The target is a bacterial SRPBCC family protein.

Target sequence: MAHYTEKTITVNLPADKIWQVLDDFSSVERFAATIQSSPIIGDITSGLGTKRKCTFHDGSSLVEEIIEYRQNEKIALRLSDYTLPLKSMQAEIKVTAIDDKQSELFMSTEFEVKAGPLGWLLGQFLMRPMMKSVFKNQLAGLAYHCATGRQIDKKMPAKEELTDWVIG

Starting minibinder sequence: SLRELILRLIRRLRNPRIRRIFLQIVNHAFYNMDHEDFDDDDDDDDDDDEENRRRFRRRMEEFLLRLVRFLLRLEQ

Co-folded model of the target and the binder:
């Protein structure tokens, strides 16, 4: 059985500024605190079919491939080659303008864990809530990086540094 | 510590595939909880962020302890 979680936040940034960062598919290492590196792999460097190798600070890794691309709107990802015991994983990120100063950021995942009932319990009650928190931090980090140009390595900025950009 | 107890109990599981998968997931989760500000995402903005992180960690650890104890009973 697949697990699903999503997170939406509102940010004080115009959608096109956010999209410029997302459109550089290697940029996730600059705004996602959990990700140590995310280089592009293969010959496609932008748009549909682009792949990045995401290595997390704990040494785990996976590959993300763009399987749906709607410029200025949406990227859908298939994940593969994960070192964790997953059967499947897909993700989606969307940017929607609220007005010329504010945007809504959305991220979701659907995933399935190996090992039958144990995997289901771990997926539902441990991994799913952790993923939701990761998404909140990734979206907040994206806003911070877009607004300030500063990079996030292992630790999110203090809440006070985020409140100018992240409404909730 | 509760994490050390959880890991010790997982290592007592006799099924090697279950033990390996459980350890992989739990080690990943514990690493991230130590190095990342995880909490329930709620919107209660005036809550102490450190208290929220501690509550999240406690909930996850209590779940893991109950689960591993249940699995050990099943192997008996």
């Amino acid at each position: 059985m697949a697990h699903y979680t999503e997170k939406t936040i509102t940010v004080n940034l115009p959608a096109d500024k956010i999209w410029q960062v997302l459109d550089d598919f290697s940029s996730v290492e600059r705004f996602a605190a959990t990700i140590q590196s995310s280089p592009i792999i293969g010959d496609i460097t932008s748009g549909l079919g682009t792949k990045r190798k995401c290595t997390f600070h704990d040494g785990s890794s996976l590959v993300e491939e763009i399987i749906e691309y709607r410029q200025n709107e949406k990227i859908a990802l298939r994940l593969s080659d994960y070192t964790l015991p997953l059967k499947s994983m897909q993700a989606e990120i969307k940017v929607t303008a609220i007005d010329d100063k504010q945007s809504e950021l959305f991220m979701s995942t659907e995933f399935e864990v190996k090992a039958g009932p144990l995997g289901w319990l771990l997926g539902q009650f441990l991994m799913r809530p952790m993923m939701k928190s990761v998404f909140k931090n990734q979206l907040a980090g994206l806003a911070y990086h877009c607004a300030t140009g500063r990079q996030i390595d292992k630790k999110m900025p203090a809440k006070e540094e985020l409140t100018d950009w992240v409404i909730g | 510590s509760l994490r050390e107890l959880i890991l010790r109990l997982i290592r007592r599981l006799r099924n090697p595939r279950i033990r390996r998968i459980f350890l992989q997931i739990v080690n990943h989760a514990f690493y991230n909880m130590d190095h990342e500000d995880f909490d329930d995402d709620d919107d209660d903005d005036d809550d102490d962020d450190e208290e929220n992180r501690r509550r999240f960690r406690r909930r996850m650890e209590e779940f893991l302890l109950r689960l591993v104890r249940f699995l050990l009973r099943l192997e008996q």

All structures and effects on binding described here are computed rather than measured, and reflect a predictive model's assessment of the interface.

The first variant combines F56Q and L71A in the binder's third helix. In the starting design, the initial reference, F56 rests against target P129 and M130, while L71 only grazes target L118. The variant greatly underperforms in silico. It cannot be placed confidently on the target, perhaps because both substitutions remove hydrophobic surface, although their effects cannot be separated.

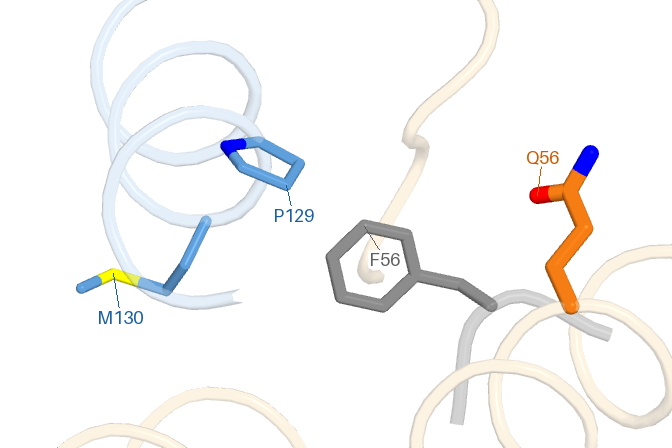
Binder F56Q beside target P129 and M130, with the old side chain in gray, the new one in orange and target residues in blue. Throughout, dashed lines are the polar contacts of just the one model drawn; the text goes by what most predictions agree on, which may be fewer bonds.

Y31F and D37P alter the second helix and the following loop. Binder Y31 lies against target H57 and D58 and hydrogen-bonds to the H57 backbone, while the backbone of binder D37 bonds to target N137. This pair outperforms the starting design in silico and becomes the reference. F31 retains the packing without the hydrogen bond, and P37 keeps the backbone bond while reaching target M156. The tyrosine hydroxyl appears dispensable, and proline may steady the loop, but either substitution could account for the gain.

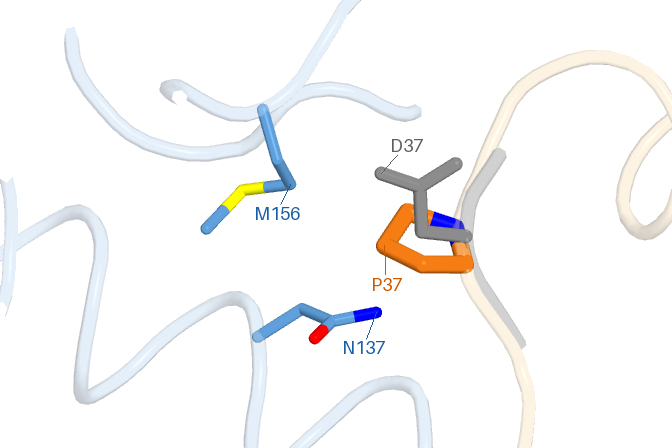
Binder D37P with target N137 and M156.

The next variant carries I25L and F31H. Binder I25 sits among target P85, L122 and M127, and F31 covers target H57 and D58. In silico, it underperforms the reference by a wide margin, and no reliable binding mode emerges. Leucine's different branching may fit the hydrophobic patch poorly, or histidine may be too polar to replace the phenyl ring.

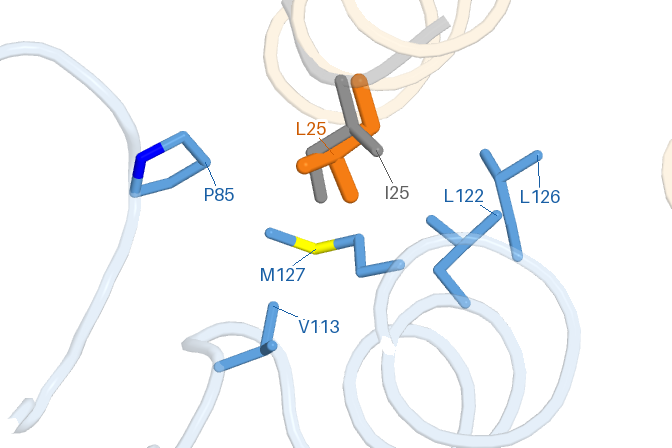
Binder I25L, superimposed on the reference pose, with target P85, V113, L122, L126 and M127.

H28Y and N32L lie one helical turn apart. Binder H28 hydrogen-bonds to target D58 and contacts L84, whereas binder N32 scarcely reaches target T34 and M130. Together they underperform heavily in silico. Y28 meets target S60 and L84 but lacks the D58 bond, and L32 contacts target T34, M130 and V134. The added packing may not compensate for the loss of histidine's polar interaction.

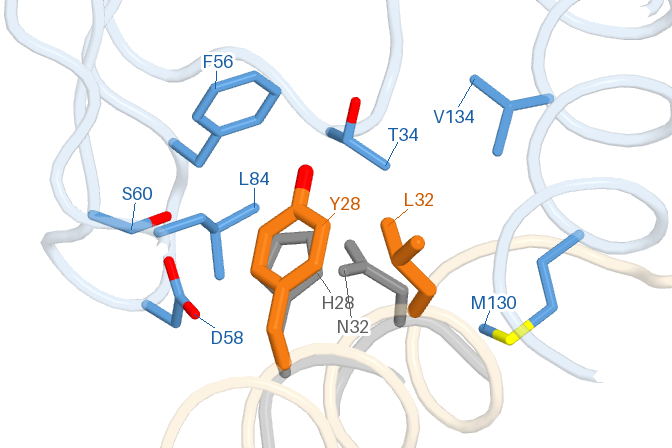
Binder H28Y and N32L among target T34, F56, D58, S60, L84, M130 and V134.

Another variant joins A29L to D41E. Binder A29 faces target L126 and M130, and loop residue D41 forms a salt bridge with target K7. The result is severe underperformance in silico, with a placement too uncertain to assign contacts. Since glutamate preserves the charge, crowding by leucine in a space that accommodates alanine is the more plausible cause, though it is not tested alone.

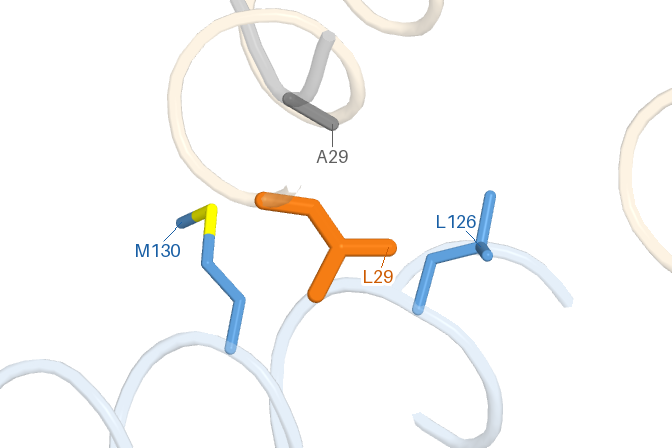
Binder A29L facing target L126 and M130.

F22I and F31M replace two binder rings, the first touching target L118 and L122, the second target H57 and D58. This variant strongly underperforms in silico. M31 keeps its partners, but I22 reaches only L118, and the binder shifts, separating its A29 from target M130 and its E36 from target A33 and T34. One or both rings may help set the position of the second helix.

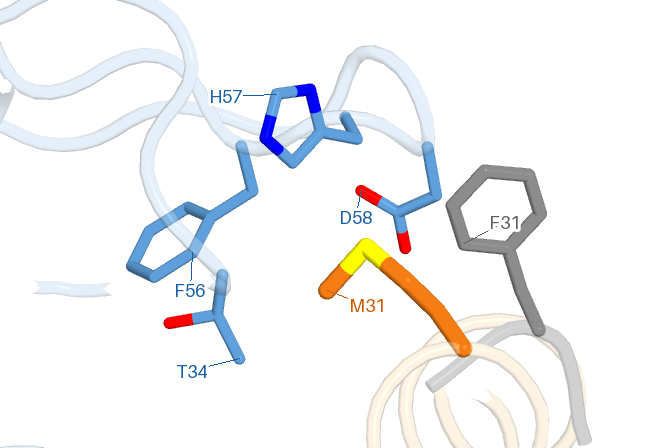
Binder F31M near target T34, F56, H57 and D58.

In the third helix, F56I is paired with F63N. Binder F56 contacts target P129 and M130, and F63 leans on target L121 and F125. The combination underperforms by a large margin in silico, and the model finds no convincing arrangement for the complex. Two broad aromatic contacts are probably hard to replace with a smaller aliphatic group and a polar amide.

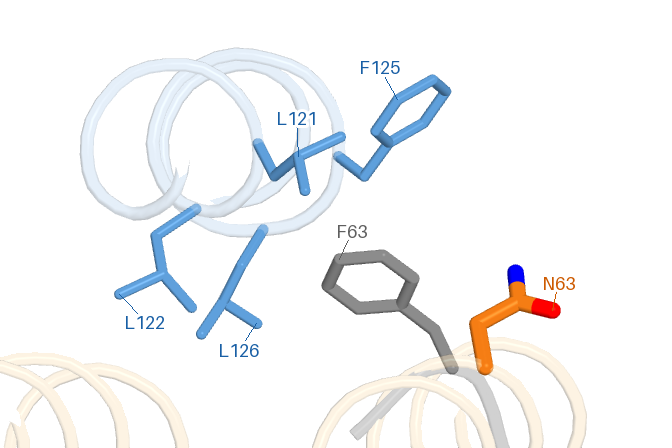
Binder F63N with target L121, L122, F125 and L126.

I18H and D39Y change a binder residue that touches target L118 and another that forms a salt bridge with target K136. The variant outperforms the reference in silico, and both substitutions are carried forward. H18 still meets L118, while Y39 lies against K136 and makes a backbone hydrogen bond to target S133. Binder I21 and L71 also gain contacts with target K114 and L118, respectively. These additions may outweigh the lost salt bridge, which would contribute little if exposed to water.

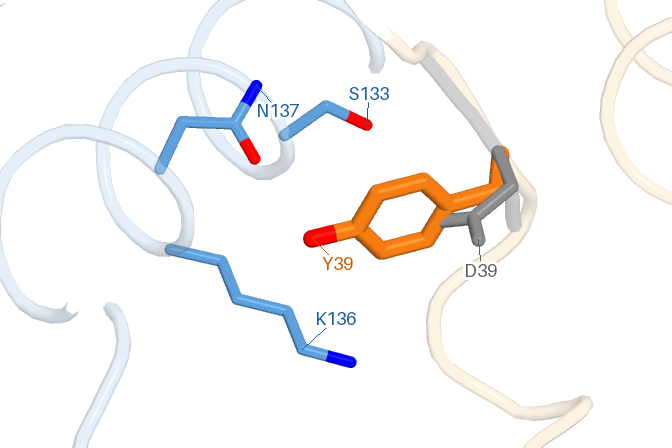
Binder D39Y alongside target S133, K136 and N137.

F22I and F56Q are then tested together, replacing the binder rings that cover target L118 and L122, and target P129 and M130, respectively. Against the updated reference, they greatly underperform in silico. I22 again loses L122, and Q56 has no persistent target contact. Each substitution has now fared poorly with different partners, which suggests that both sites favor large hydrophobic rings.

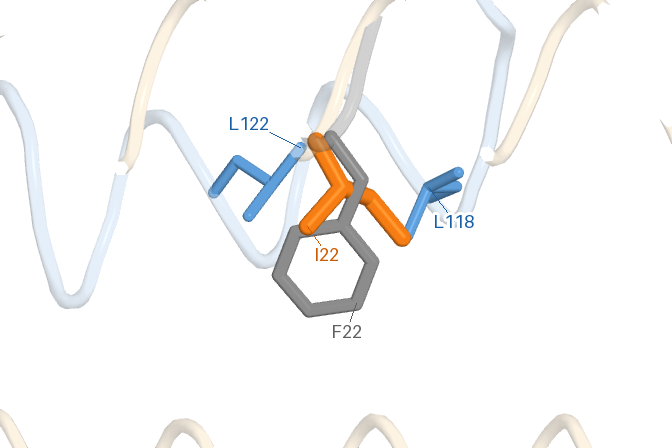
Binder F22I against target L118 and L122.

Within the loop, E36K accompanies D41E. Binder E36 touches target A33 and T34 and hydrogen-bonds to N137 and the T34 backbone, while binder D41 forms salt bridges with target K7 and K132. In silico, this variant underperforms sharply. K36 merely brushes N137, and E41 loses both salt bridges despite keeping its charge. Charge reversal, a longer acidic side chain or both may displace the loop, as binder Y39 also loses its bond to target S133.

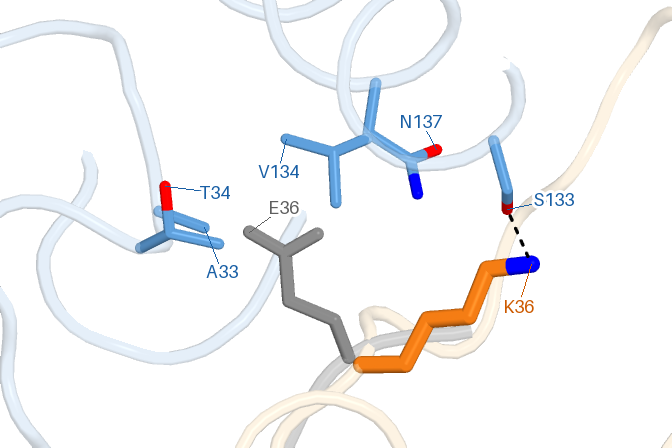
Binder E36K with target A33, T34, S133, V134 and N137.

D44E and F63L act on binder D44, which hardly touches target K136, and binder F63, which packs against target L121 and F125. The pair substantially underperforms in silico. E44 makes no lasting contact, and L63 only skims F125. Along the same helix, binder F56 loses target P129 and binder L67 loses target L118, suggesting that hydrophobicity alone at position 63 does not keep this helix seated.

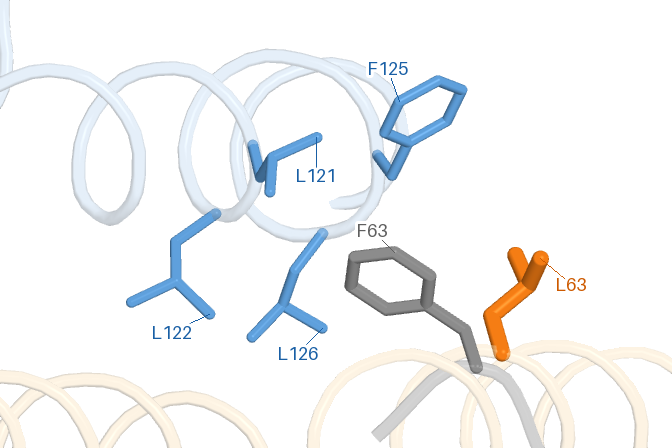
Binder F63L beside target L121, L122, F125 and L126.

D41G with F63Y removes the binder carboxylate that pairs with target K7 and K132 and adds a hydroxyl to the ring contacting target L121 and F125. Pronounced underperformance follows in silico. G41 has no stable partner on the target, and Y63 retains only F125. Lost charge pairing, greater loop flexibility and a polar group on a nonpolar surface could each contribute.

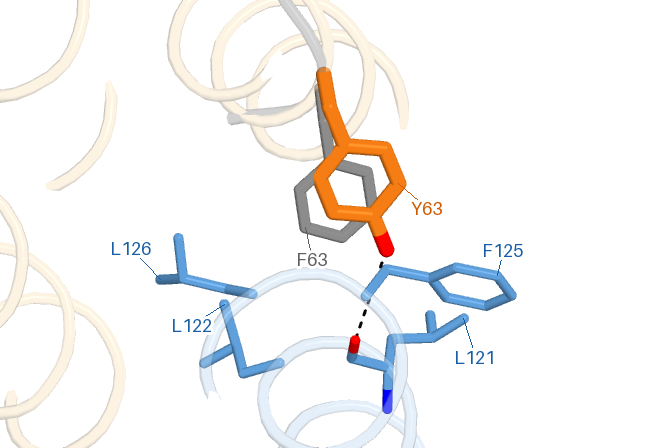
Binder F63Y near target L121, L122, F125 and L126.

H28R and F56L affect both contacting helices. Binder H28 bonds to target D58 and touches L84, while binder F56 covers target P129 and M130. The variant underperforms drastically in silico, leaving no trustworthy pose to inspect. Arginine could in principle pair with D58 but may be too long for the site, and leucine may cover less surface than the ring it replaces.

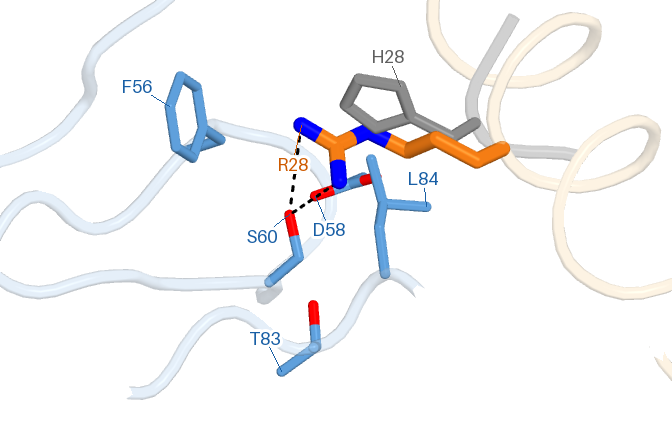
Binder H28R among target F56, D58, S60, T83 and L84.

The substitutions L64Q and L71M replace binder leucines that contact target L126 and L118, respectively. By a wide margin, the variant underperforms in silico. Its position on the target is unresolved, so new contacts offer no explanation. Methionine remains hydrophobic, which makes a polar glutamine facing L126 the likelier liability on chemical grounds.

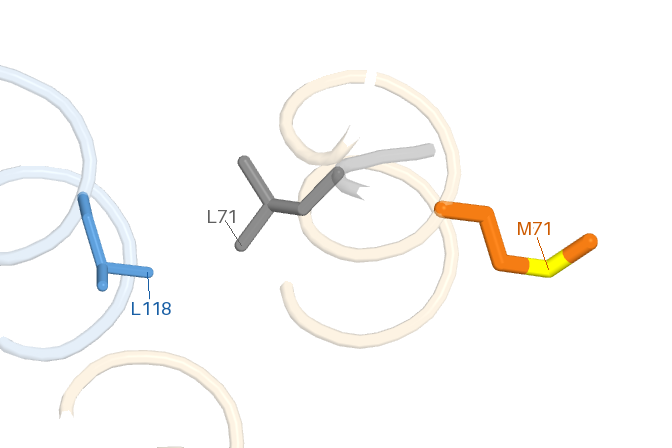
Binder L71M, overlaid on the reference pose, next to target L118.

F38K and D44N both fall in the binder's loop. F38 nestles against target M130, S133 and V134, whereas D44 makes only glancing contact with target K136. This combination heavily underperforms in silico. K38 leaves the patch and forms a backbone-to-backbone hydrogen bond with target M156, while N44 has no consistent contact. The rearrangement suggests that the phenyl ring anchors an otherwise largely acidic loop.

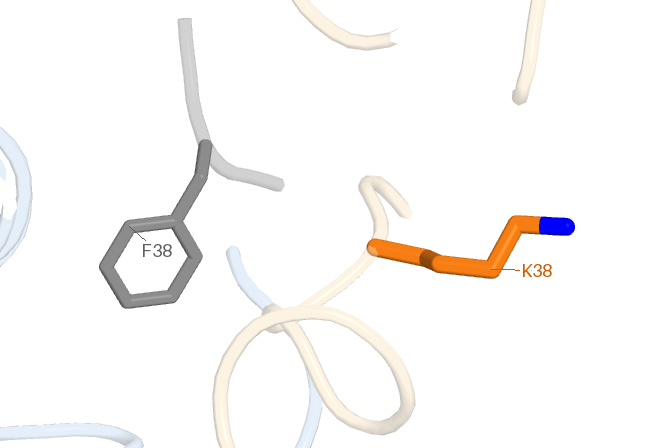
Binder F38K, with the reference binder superimposed on the new pose and no target residue near enough to draw.

E36S is combined with F56M. Binder E36 engages target A33, T34 and N137, and binder F56 lies over target P129 and M130. In silico, the variant underperforms severely. S36 keeps only a hydrogen bond to N137, M56 makes no sustained contact, and the loop's backbone bonds to target N137 and S133 disappear. Flexible methionine may be a poor substitute for the ring, and serine may be too short to brace the loop.

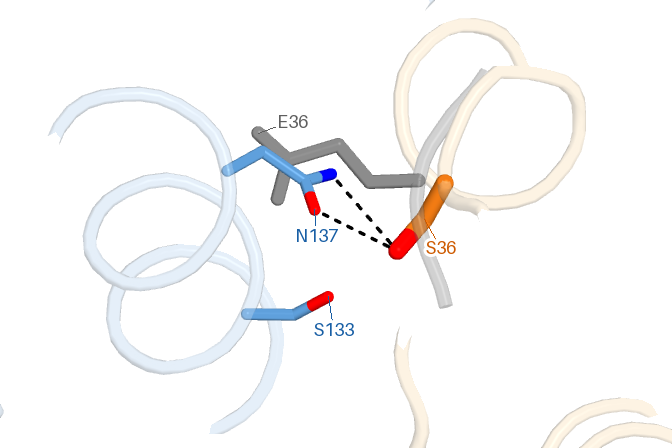
Binder E36S with target S133 and N137, the reference binder overlaid on the new pose.

I21V and N32L modify the second helix, where binder I21 contacts target P85, K114 and A115, and N32 lightly touches target T34 and M130. Outperforming the reference in silico, this variant takes its place. V21 keeps P85 and A115, and L32 settles against T34 and M130. Binder H28 gains contact with target F56 and a hydrogen bond to S60, although binder E36 loses its contact with target A33 and its bond to T34. Leucine plausibly fills an underused site. Its presence here also suggests that the earlier H28Y and N32L result arose from the tyrosine, or from that particular combination.

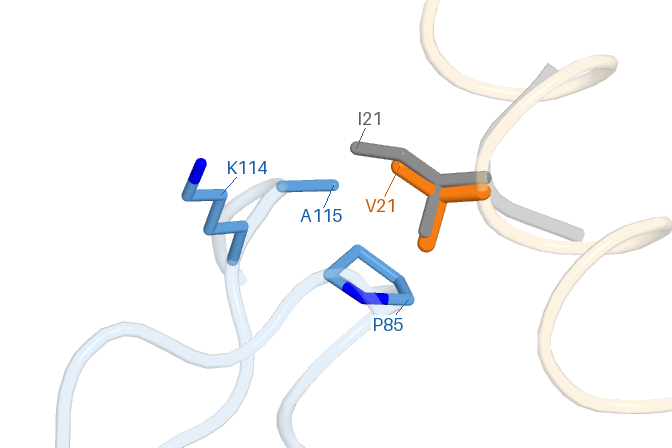
Binder I21V beside target P85, K114 and A115.

I10A and M60H replace binder I10, a first-helix residue with no regular target contact, and binder M60, which touches target L126 and P129. The variant performs about on a par with the reference in silico, and neither substitution is retained. H60 keeps L126 but not P129, and binder L67 loses target L121. Position 60 therefore seems to tolerate some polarity, without an evident benefit.

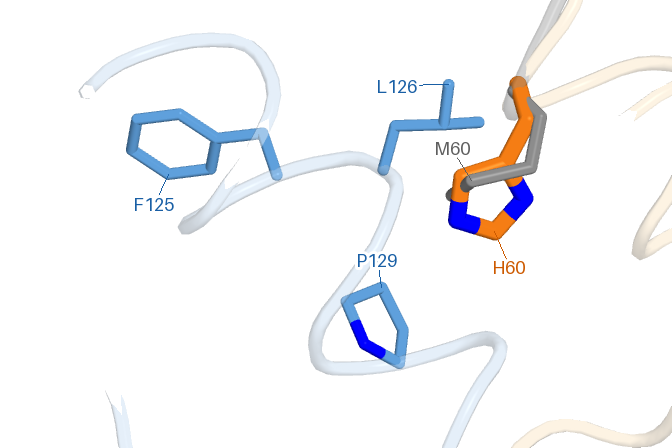
Binder M60H with target F125, L126 and P129.

The best design overall carries I18H, I21V, Y31F, N32L, D37P and D39Y. It greatly outperforms the starting design in silico, and its interface is predicted with confidence.

Its sequence is: SLRELILRLIRRLRNPRHRRVFLQIVNHAFFLMDHEPFYDDDDDDDDDDEENRRRFRRRMEEFLLRLVRFLLRLEQ

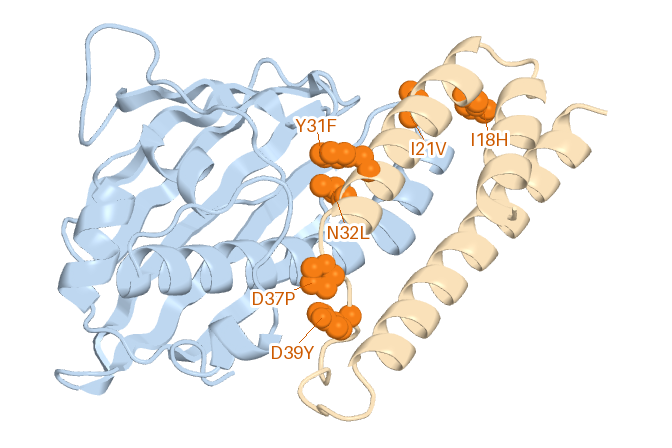
The whole final complex, with the target in pale blue, the binder in pale orange and side chains that differ from the start as orange spheres.

For this target, the predictions favor broad hydrophobic coverage of the helical surface running from L118 to V134. The binder supplies it through phenylalanines at 22, 38, 56 and 63, supported by aliphatic I25, L32, L64, L67 and L71, with a small alanine at 29. Beside this surface, binder V21 meets target P85 and A115, binder H28 hydrogen-bonds to target D58 and S60, and binder F31 lays a ring against target H57 and D58. In the loop, the favored arrangement has E36 and the P37 backbone bonding to target N137, the Y39 backbone bonding to target S133, and D41 pairing with target K132. Binder D46 and D49 pair with target K159, though neither is varied.

Because the substitutions come in pairs, preferences at single positions remain inferences. With that limit, the predictions argue against replacing the interface phenylalanines, even with other hydrophobic residues, and against exchanging H28, altering the branching of I25, enlarging A29, making L64 polar or disturbing E36 and D41. Binder positions 18, 21 and 60 appear more permissive. Predicted binding improves when packing is added around positions 32, 37 and 39 while the aromatic anchors and the H28 bond to target D58 are preserved.